An arginine on a helix, with two antibody loops gathered around it, was the landmark of this site on the core-binding (CB) domain-containing protein from Eubacteriales. The binder was an antibody Fv. Every structure and binding effect here was predicted, not measured, and could be mistaken.

Target sequence: MSNLYEKMKFEMELRGYSQNTKKHYLNHVRLLERFCNKPLEQILSDEIKQYLHHRIKKGVSYSNIDISCNAFKVMFNSVLKRNWSDDIIIRPKY

Starting binder: VH: EVQLVESGGGLVQPGGSLRLSCAASGFTLDDYWIHWVRQAPGKGLEWVASINPDSGLTYYADSVKGRFTISADTSKNTAYLQMNSLRAEDTAVYYCARTSEDLEIPNVLEYWGQGTLVTVSS VL: DIQMTQSPSSLSASVGDRVTITCRASQSISDYLAWYQQKPGKAPKLLIYSADSLASGVPSRFSGSRSGTDFTLTISSLQPEDFATYYCQQYYDKPYTFGEGTKVEIK

Co-folded model of the target and the binder:
């Protein structure tokens, strides 16, 4: 397992996330890594947008996309320190 | 069980074309990346191209860009490698390979076909 | 491109010997390294992924380790069925690249 996933797990533990939430967030990031076929360190914001667009076209629910966006903010902003804004990672309306 | 079967190899003259097939069984092709890896006789392994059949994303080695095209037909559960403008250095056994189903290692090449030989010679 | 320098190119060893094969990456590849075994006339078989994790069904005498950009495959007690060529592969960045291979011959 990549050191980044352990760091992400640590960040989520600090936030008090349930075991189920942590599992789902980790899996959302793993699916992005598979989609891009490249390490997380090399994934660009445009590739995240492409991934989210692909999932929207496949009919994935708005709430599932929101989970992806939240998981990606933990990995890319909190762990990888990319400081990406909400404009880069789409959020569904509440 | 996961199986990958390559076909379409053969003898071709320089400048010629061939299309390789990678027929998949035991899984749905569009769930996984498919890679082509080649091995020249008596030599090591060289990655050639990759496709995500679901999204259509592709990657190519510089040595084959512009000459080779990887594609997939999910209705036939088959990936293809179209090879144009073939050169002597393209002579190799061509393997197709699939990534692992384990999401913790999504980019590792776990399943391999037995390969098909391409010989480019005058 | 990331070069993978594998050594030795070949070795001979007796059944029961400890065998060590090394790979050096030309830049950081994190843990994104796999080891494959290939027997004559056959496709490669995955042994190790993520530098040190054993693939399913692979005997425990195989192990992998990492120190920076140096990676090691170890066979703790060589068996007759371990006669093969071994390749490392980085999957950190495209193009994916392989080491040149190490042929293991059993005395």
């Amino acid at each position: 397992m990549s050191n980044l996933y352990e760091k992400m797990k640590f960040e989520m533990e600090l936030r008090g996330y349930s075991q189920n939430t942590k599992k789902h967030y980790l899996n959302h990031v793993r699916l992005l890594e598979r989609f891009c076929n490249k390490p997380l360190e090399q994934i660009l914001s445009d590739e995240i947008k492409q991934y989210l667009h692909h999932r929207i076209k496949k009919g994935v629910s708005y709430s599932n996309i929101d989970i992806s966006c939240n998981a990606f903010k933990v990995m890319f902003n909190s762990v990888l320190k990319r400081n990406w804004s909400d404009d880069i990672i789409i959020r569904p309306k509440y | 069980e996961v199986q990958l079967v390559e076909s379409g190899g053969g003898l071709v003259q320089p400048g010629g074309s061939l299309r390789l097939s990678c027929a998949a069984s035991g899984f749905t092709l569009d769930d996984y990346w498919i890679h082509w890896v080649r091995q020249a006789p008596g030599k090591g392994l060289e990655w050639v191209a990759s496709i995500n059949p679901d999204s259509g994303l592709t990657y190519y080695a510089d040595s084959v860009k512009g000459r080779f095209t990887i594609s997939a037909d999910t209705s036939k559960n088959t990936a293809y490698l179209q090879m144009n403008s073939l050169r002597a250095e393209d002579t190799a056994v061509y393997y197709c390979a699939r990534t692992s189903e384990d999401l913790e290692i999504p980019n590792v090449l776990e399943y391999w076909g037995q390969g098909t030989l391409v010989t480019v010679s005058s | 491109d990331i070069q993978m320098t594998q050594s030795p190119s070949s070795l001979s060893a007796s059944v029961g010997d400890r065998v060590t094969i090394t790979c050096r990456a030309s830049q950081s590849i994190s843990d994104y390294l796999a080891w494959y075994q290939q027997k004559p006339g056959k496709a490669p078989k995955l042994l190790i992924y993520s530098a040190d994790s054993l693939a399913s069904g692979v005997p425990s005498r195989f192990s992998g380790s990492r120190s920076g950009t140096d990676f090691t495959l170890t066979i703790s007690s060589l068996q007759p069925e371990d006669f093969a060529t071994y390749y490392c592969q980085q999957y950190y960045d495209k193009p994916y690249t392989f080491g040149e291979g190490t042929k293991v011959e059993i005395k």

Binder residues are marked HC (heavy chain) or LC (light chain) and numbered sequentially along each chain, not by an antibody scheme. Unmarked residues are the target's. Initially the HC covered the helix from Arg30 to Cys36 and reached His54 and Lys58, while the LC met the Asn37 to Pro39 loop and Gln42. Each design modified the best so far, called the working design.

The first design put tyrosine in place of HC Pro106, which rested against Glu33 and Arg34. The predicted effect on binding was severely detrimental. No reliable complex emerged, perhaps because the large ring lacked room or the loop needed proline's rigidity.

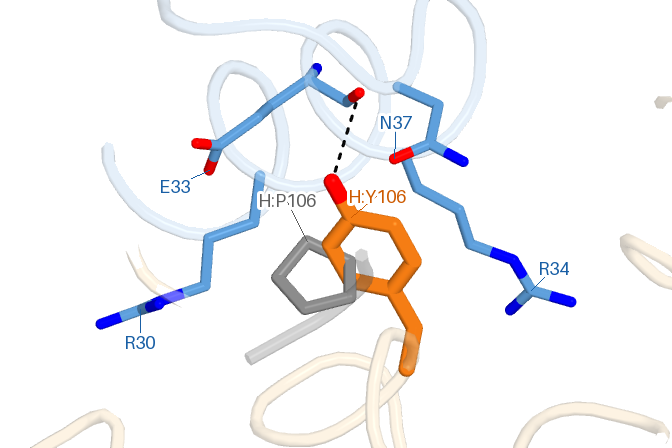
Tyrosine in place of HC Pro106 near Glu33 and Arg34, with the old side chain gray, the new one orange and target residues blue. Here and below, any dashes link polar atoms that lie close in one sampled model; a bond that most other predictions lack is treated as absent in the text.

Next came phenylalanine in place of HC Tyr32, which grazed Arg34; glutamate in place of HC Asp54, which hydrogen-bonded to His54 and salt-bridged Lys58; and leucine in place of HC Asn107, which hydrogen-bonded to Asn37. The predicted verdict was improved binding, making this the working design. The phenylalanine still grazed Arg34, the glutamate kept the His54 bond and lay against Lys58, and the leucine spanned Asn37, Lys38 and Pro39. LC Tyr32 reached Glu41, though HC Tyr59 and LC Tyr96 lost hydrogen bonds. Broader packing may have helped, but no single mutation could be credited.

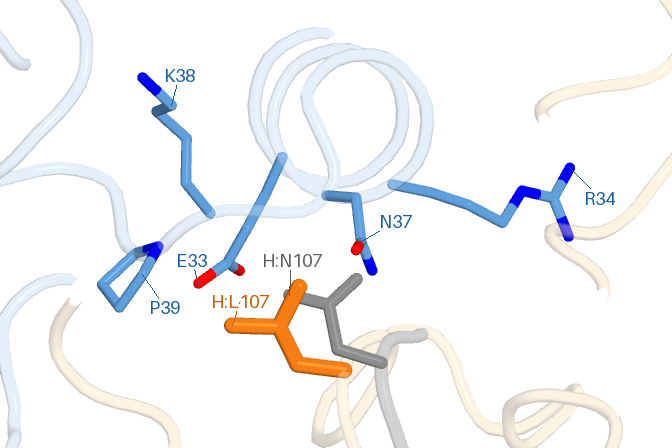
Leucine in place of HC Asn107 beside Asn37, Lys38 and Pro39.

Asparagine went in place of LC Tyr92, which lay against Gln42 and hydrogen-bonded to it through the backbone. This binder was expected to stick far worse than the working design. It found no dependable pose, suggesting that the ring supported the contact.

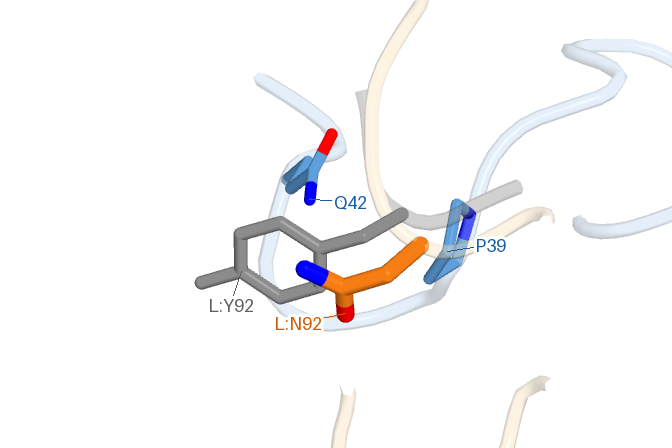
Asparagine in place of LC Tyr92 near Pro39 and Gln42.

Tyrosine was tried in place of HC Leu57, a hydrophobic partner of Phe35. Modelled binding deteriorated sharply. The complex was unresolved, possibly because a longer, rigid side chain could not fit beside Phe35.

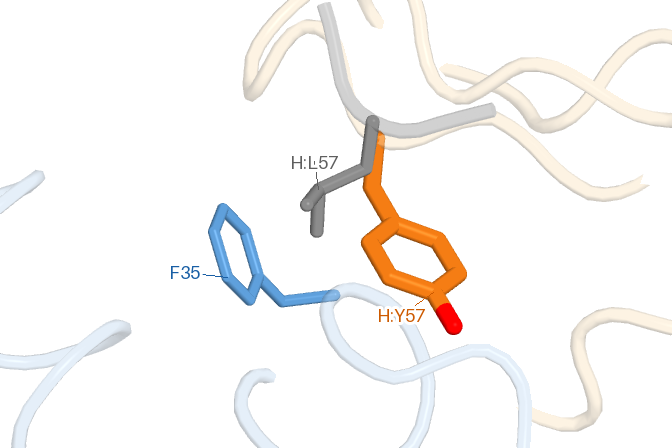
Tyrosine in place of HC Leu57 beside Phe35, overlaid on the earlier pose.

One design combined lysine in place of HC Glu54, which met His54 and Lys58; lysine in place of HC Leu107, which covered Asn37 to Pro39; and glycine in place of LC Asp31, which had no steady contact. The computed verdict was strongly unfavorable, with no trustworthy pose. Repulsion from Lys58 and Lys38 was plausible, though the mutations were not separated.

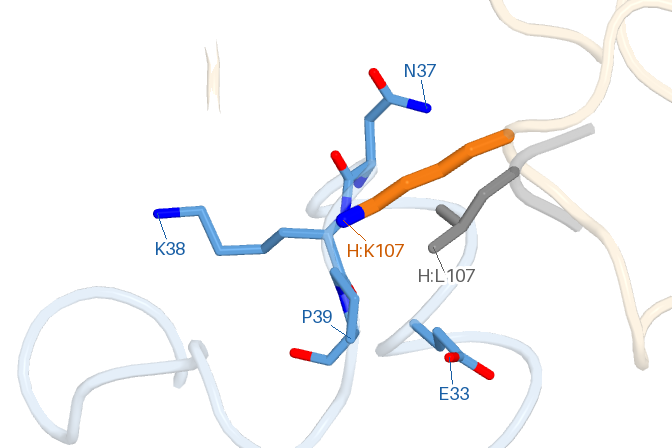
Lysine in place of HC Leu107 near Asn37 and Lys38, overlaid on the earlier pose.

Another combined leucine in place of the noncontacting LC Asp31; alanine in place of LC Tyr32, which touched Pro39 and hydrogen-bonded to Glu41; and phenylalanine in place of LC Tyr92, beside Gln42. The predicted effect was highly detrimental, and placement became uncertain. Losing the LC Tyr32 side chain was a likely contributor, but was not isolated here.

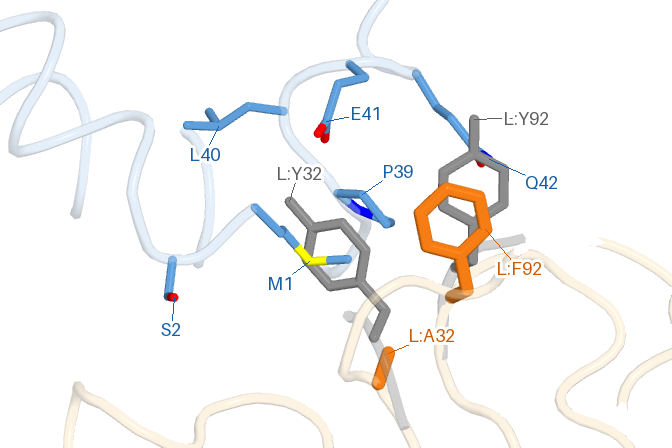
Phenylalanine in place of LC Tyr92 and alanine in place of LC Tyr32, near Pro39, Glu41 and Gln42.

Asparagine returned in place of HC Leu107, which spanned Asn37 to Pro39. Computed binding stayed steady, and leucine was retained. The Asn37 hydrogen bond reappeared, and HC Trp33 and HC Tyr59 engaged Cys36, apparently offsetting the lost packing. Leucine alone therefore seemed not to explain the earlier gain.

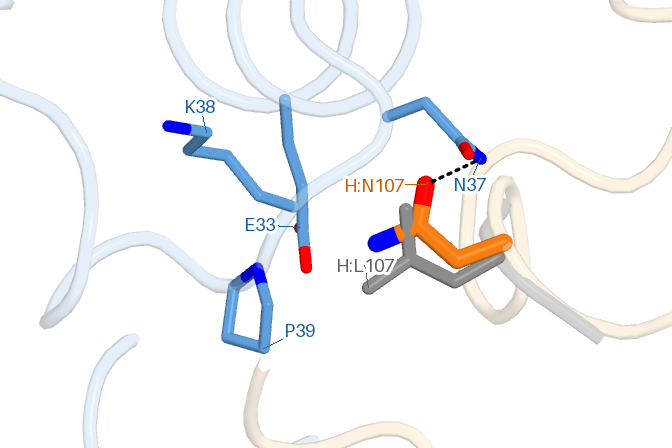
Asparagine in place of HC Leu107 beside Asn37, Lys38 and Pro39.

Isoleucine went in place of HC Asp31, which only brushed Arg34. This binder was predicted to stick better and became the working design. The isoleucine settled against Arg34, while HC Tyr59 regained its Cys36 backbone bond and touched Lys38. Arginine's long side chain offers a packing surface, which probably served better than a distant opposite charge.

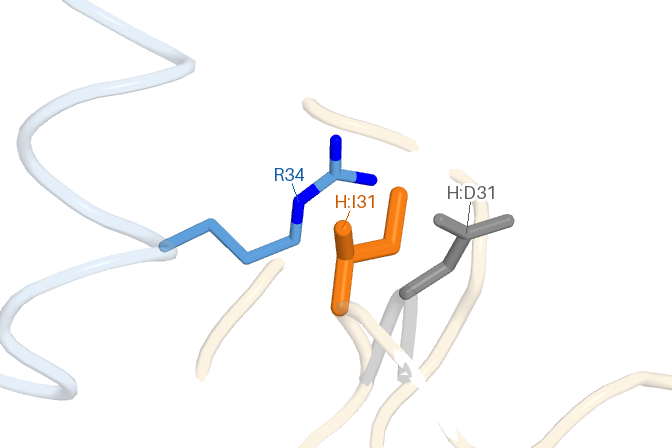
Isoleucine in place of HC Asp31 beside Arg34.

Glutamine was tried in place of HC Leu107, still lying across Asn37 to Pro39. Predicted binding deteriorated greatly, leaving no credible pose. Since asparagine was tolerated, polarity was an unlikely cause; the extra length may have mattered.

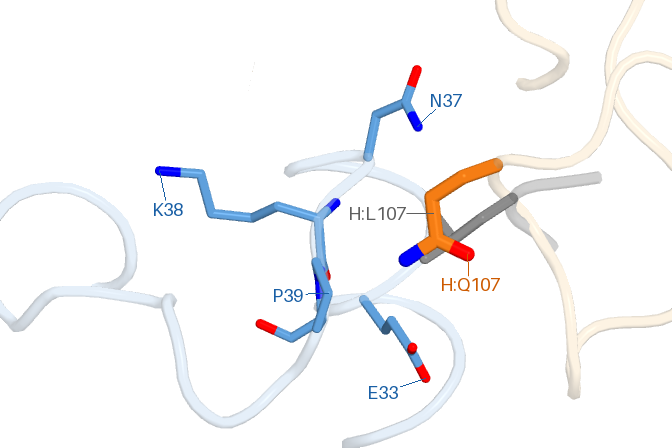
Glutamine in place of HC Leu107 near Asn37, Lys38 and Pro39.

Then came arginine in place of HC Glu104, whose original salt bridge with Arg30 had faded to a glancing contact. The modelled verdict was favorable, and this became the working design. The new arginine lay against Arg30. Arginines can stack despite their like charges, which may explain the gain.

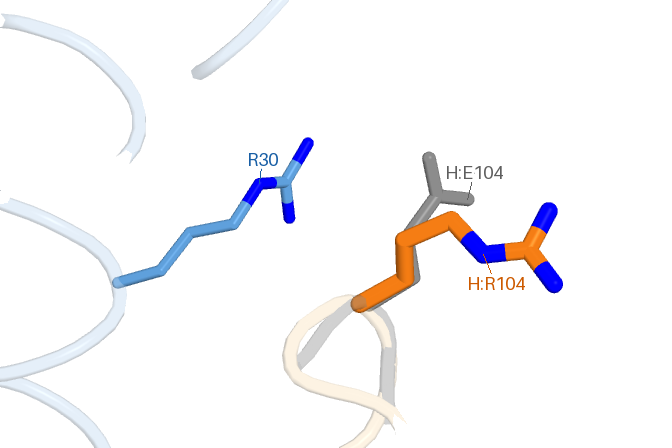
Arginine in place of HC Glu104 beside Arg30.

The next design had phenylalanine in place of HC Leu103, which nestled among Arg30, Leu31 and Arg34; phenylalanine in place of HC Leu107, on the Asn37 loop; and lysine in place of LC Tyr91, which skimmed Pro39. The computed effect was very detrimental, and no convincing complex formed. Crowding or a misplaced charge could have been responsible.

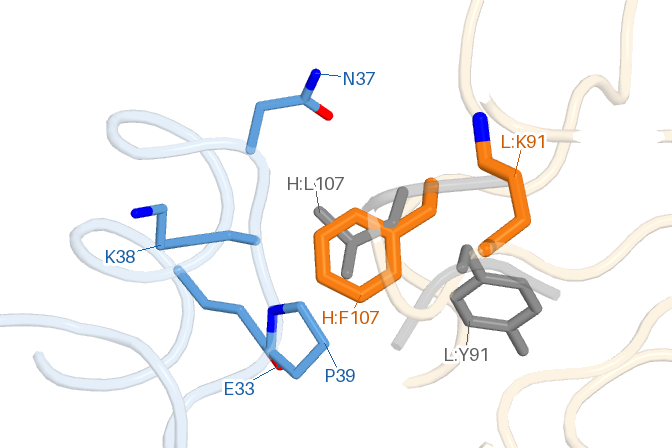
Phenylalanine in place of HC Leu107 and lysine in place of LC Tyr91, near Asn37, Lys38 and Pro39.

Tyrosine alone went in place of HC Leu103, the partner of Arg30, Leu31 and Arg34. Predicted binding worsened greatly. Of these, the tyrosine kept only Arg30. HC Phe32 and HC Ser100 picked up Arg34, but HC Pro106 lost it, and contacts with Cys36 and Gln42 were shed. The ring seemed too large for leucine's niche.

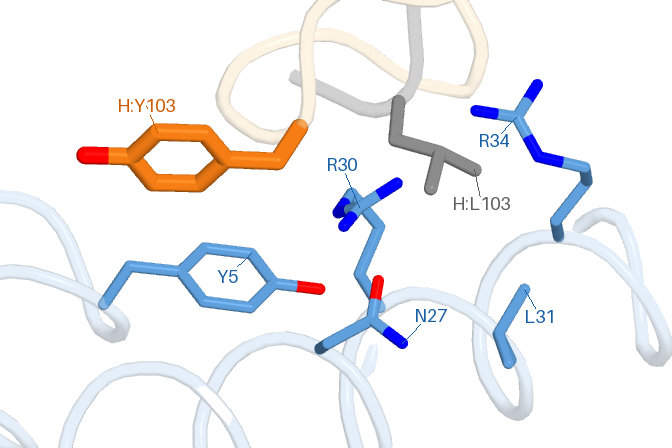
Tyrosine in place of HC Leu103 near Arg30, Leu31 and Arg34.

Asparagine in place of LC Tyr92, still backbone-bonded to Gln42, was revisited on the newer working design. This binder was expected to stick worse. The asparagine only grazed Pro39 and Gln42, and LC Asp93 lost Gln42, although LC Tyr96 gained a bond to Asn37. Again, the ring appeared to hold this loop in position.

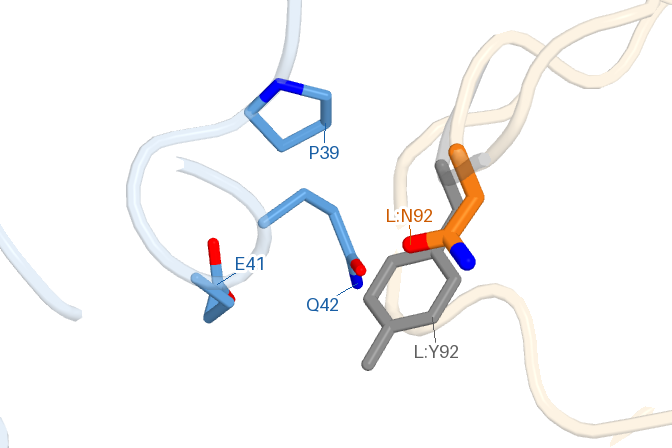
Asparagine in place of LC Tyr92 near Pro39, Glu41 and Gln42.

Serine went in place of LC Asp93, which leaned on Gln42. Modelled binding held steady, and the mutation was not kept. Serine made no lasting contact, but LC Tyr92 bonded to Gln42 through its side chain instead of its backbone, perhaps compensating.

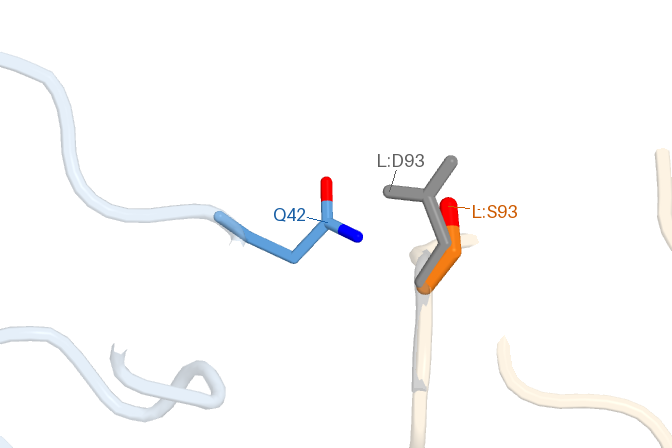
Serine in place of LC Asp93 near Gln42.

Arginine was tried in place of HC Pro106, against Glu33 and Arg34. The predicted verdict was unfavorable. The arginine salt-bridged Glu33 and reached Tyr5, and HC Asn52 bonded to the Phe35 backbone. However, the salt bridge HC Glu54 had by then formed with Lys58 broke, as did hydrogen bonds to Cys36 and Asn37. The long side chain probably shifted the interface.

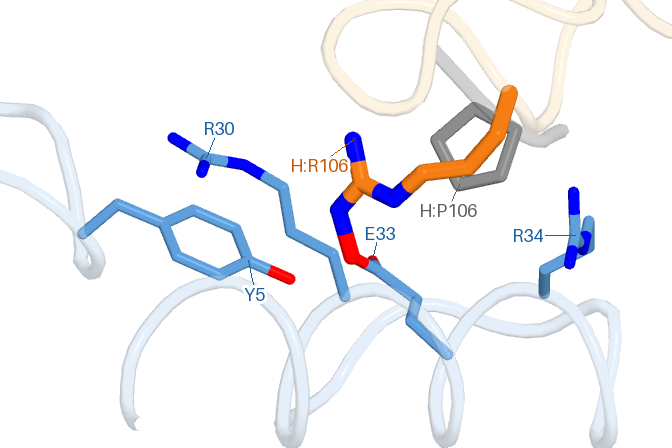
Arginine in place of HC Pro106 near Tyr5, Glu33 and Arg34.

Threonine went in place of LC Tyr32, which covered Pro39 and hydrogen-bonded to Glu41. The computed effect was severely detrimental. Threonine scarcely reached Pro39 and missed Glu41, suggesting that a hydroxyl was little use without the ring's reach and flat face.

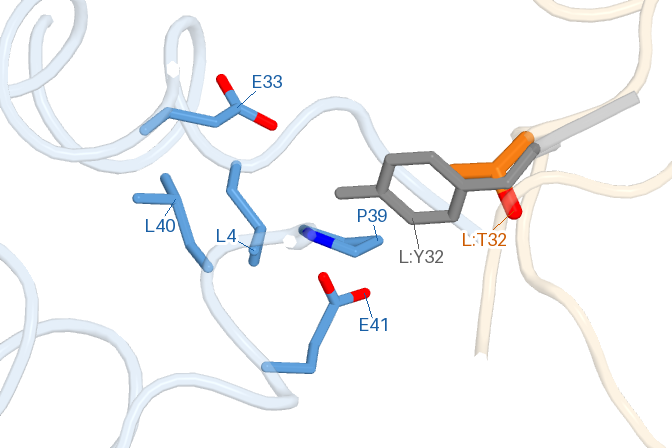
Threonine in place of LC Tyr32 near Pro39 and Glu41.

Arginine went in place of LC Lys94, which hydrogen-bonded to both the backbone and side chain of Asn37. Predicted binding stayed steady, and lysine was retained. Arginine kept only the backbone bond and brought its charge near Lys38, while HC Tyr59 lost its Cys36 bond. The contacts did not explain why this cost so little.

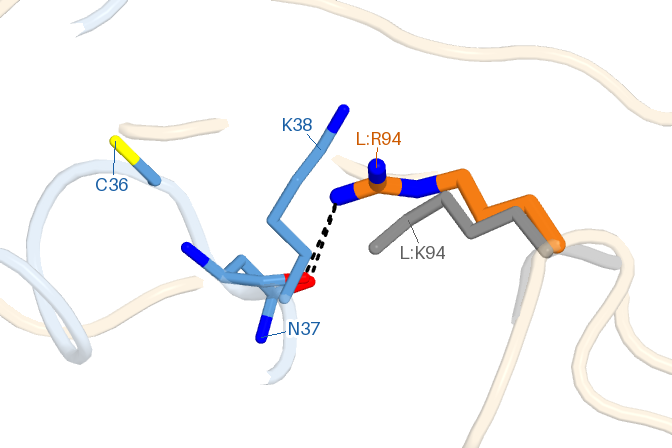
Arginine in place of LC Lys94 near Cys36, Asn37 and Lys38.

The best design overall carried HC Ile31, HC Phe32, HC Glu54, HC Arg104 and HC Leu107, with the LC unchanged. It was predicted to bind far better than the start, with moderate confidence in the interface.

Final binder: VH: EVQLVESGGGLVQPGGSLRLSCAASGFTLDIFWIHWVRQAPGKGLEWVASINPESGLTYYADSVKGRFTISADTSKNTAYLQMNSLRAEDTAVYYCARTSEDLRIPLVLEYWGQGTLVTVSS VL: DIQMTQSPSSLSASVGDRVTITCRASQSISDYLAWYQQKPGKAPKLLIYSADSLASGVPSRFSGSRSGTDFTLTISSLQPEDFATYYCQQYYDKPYTFGEGTKVEIK

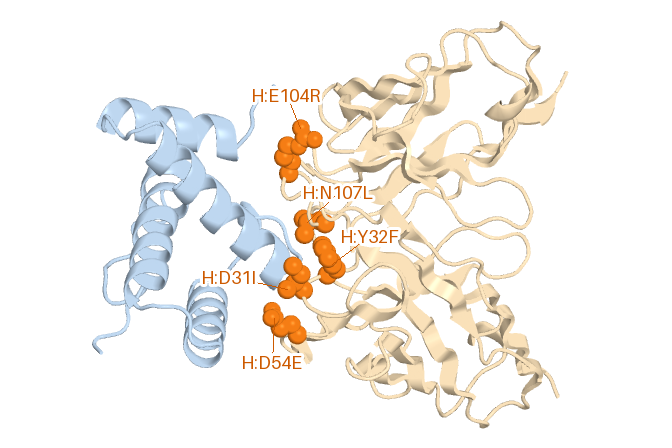
The final complex, with the target pale blue, the binder pale orange and mutated side chains as orange spheres.

The predictions favored close packing along the helix: isoleucine at HC 31 on Arg34, arginine at HC 104 on Arg30, and compact HC Leu57, HC Leu103 and HC Pro106 against Phe35, Leu31 and Glu33, respectively. At HC 107, leucine or asparagine suited the Asn37 loop. In the LC, they favored Tyr32 for Pro39 and Glu41, and Tyr92 for Gln42, while LC 93 and LC 94 tolerated conservative changes. HC Trp33, HC Tyr59, LC Lys94 and LC Tyr96 bonded to the backbone from Arg34 to Asn37, and an acid at HC 54 met His54 and Lys58, though these roles were less directly tested. The predictions argued against bulkier residues at HC 57, HC 103 and HC 106, glutamine at HC 107, and small replacements for LC Tyr32 or LC Tyr92.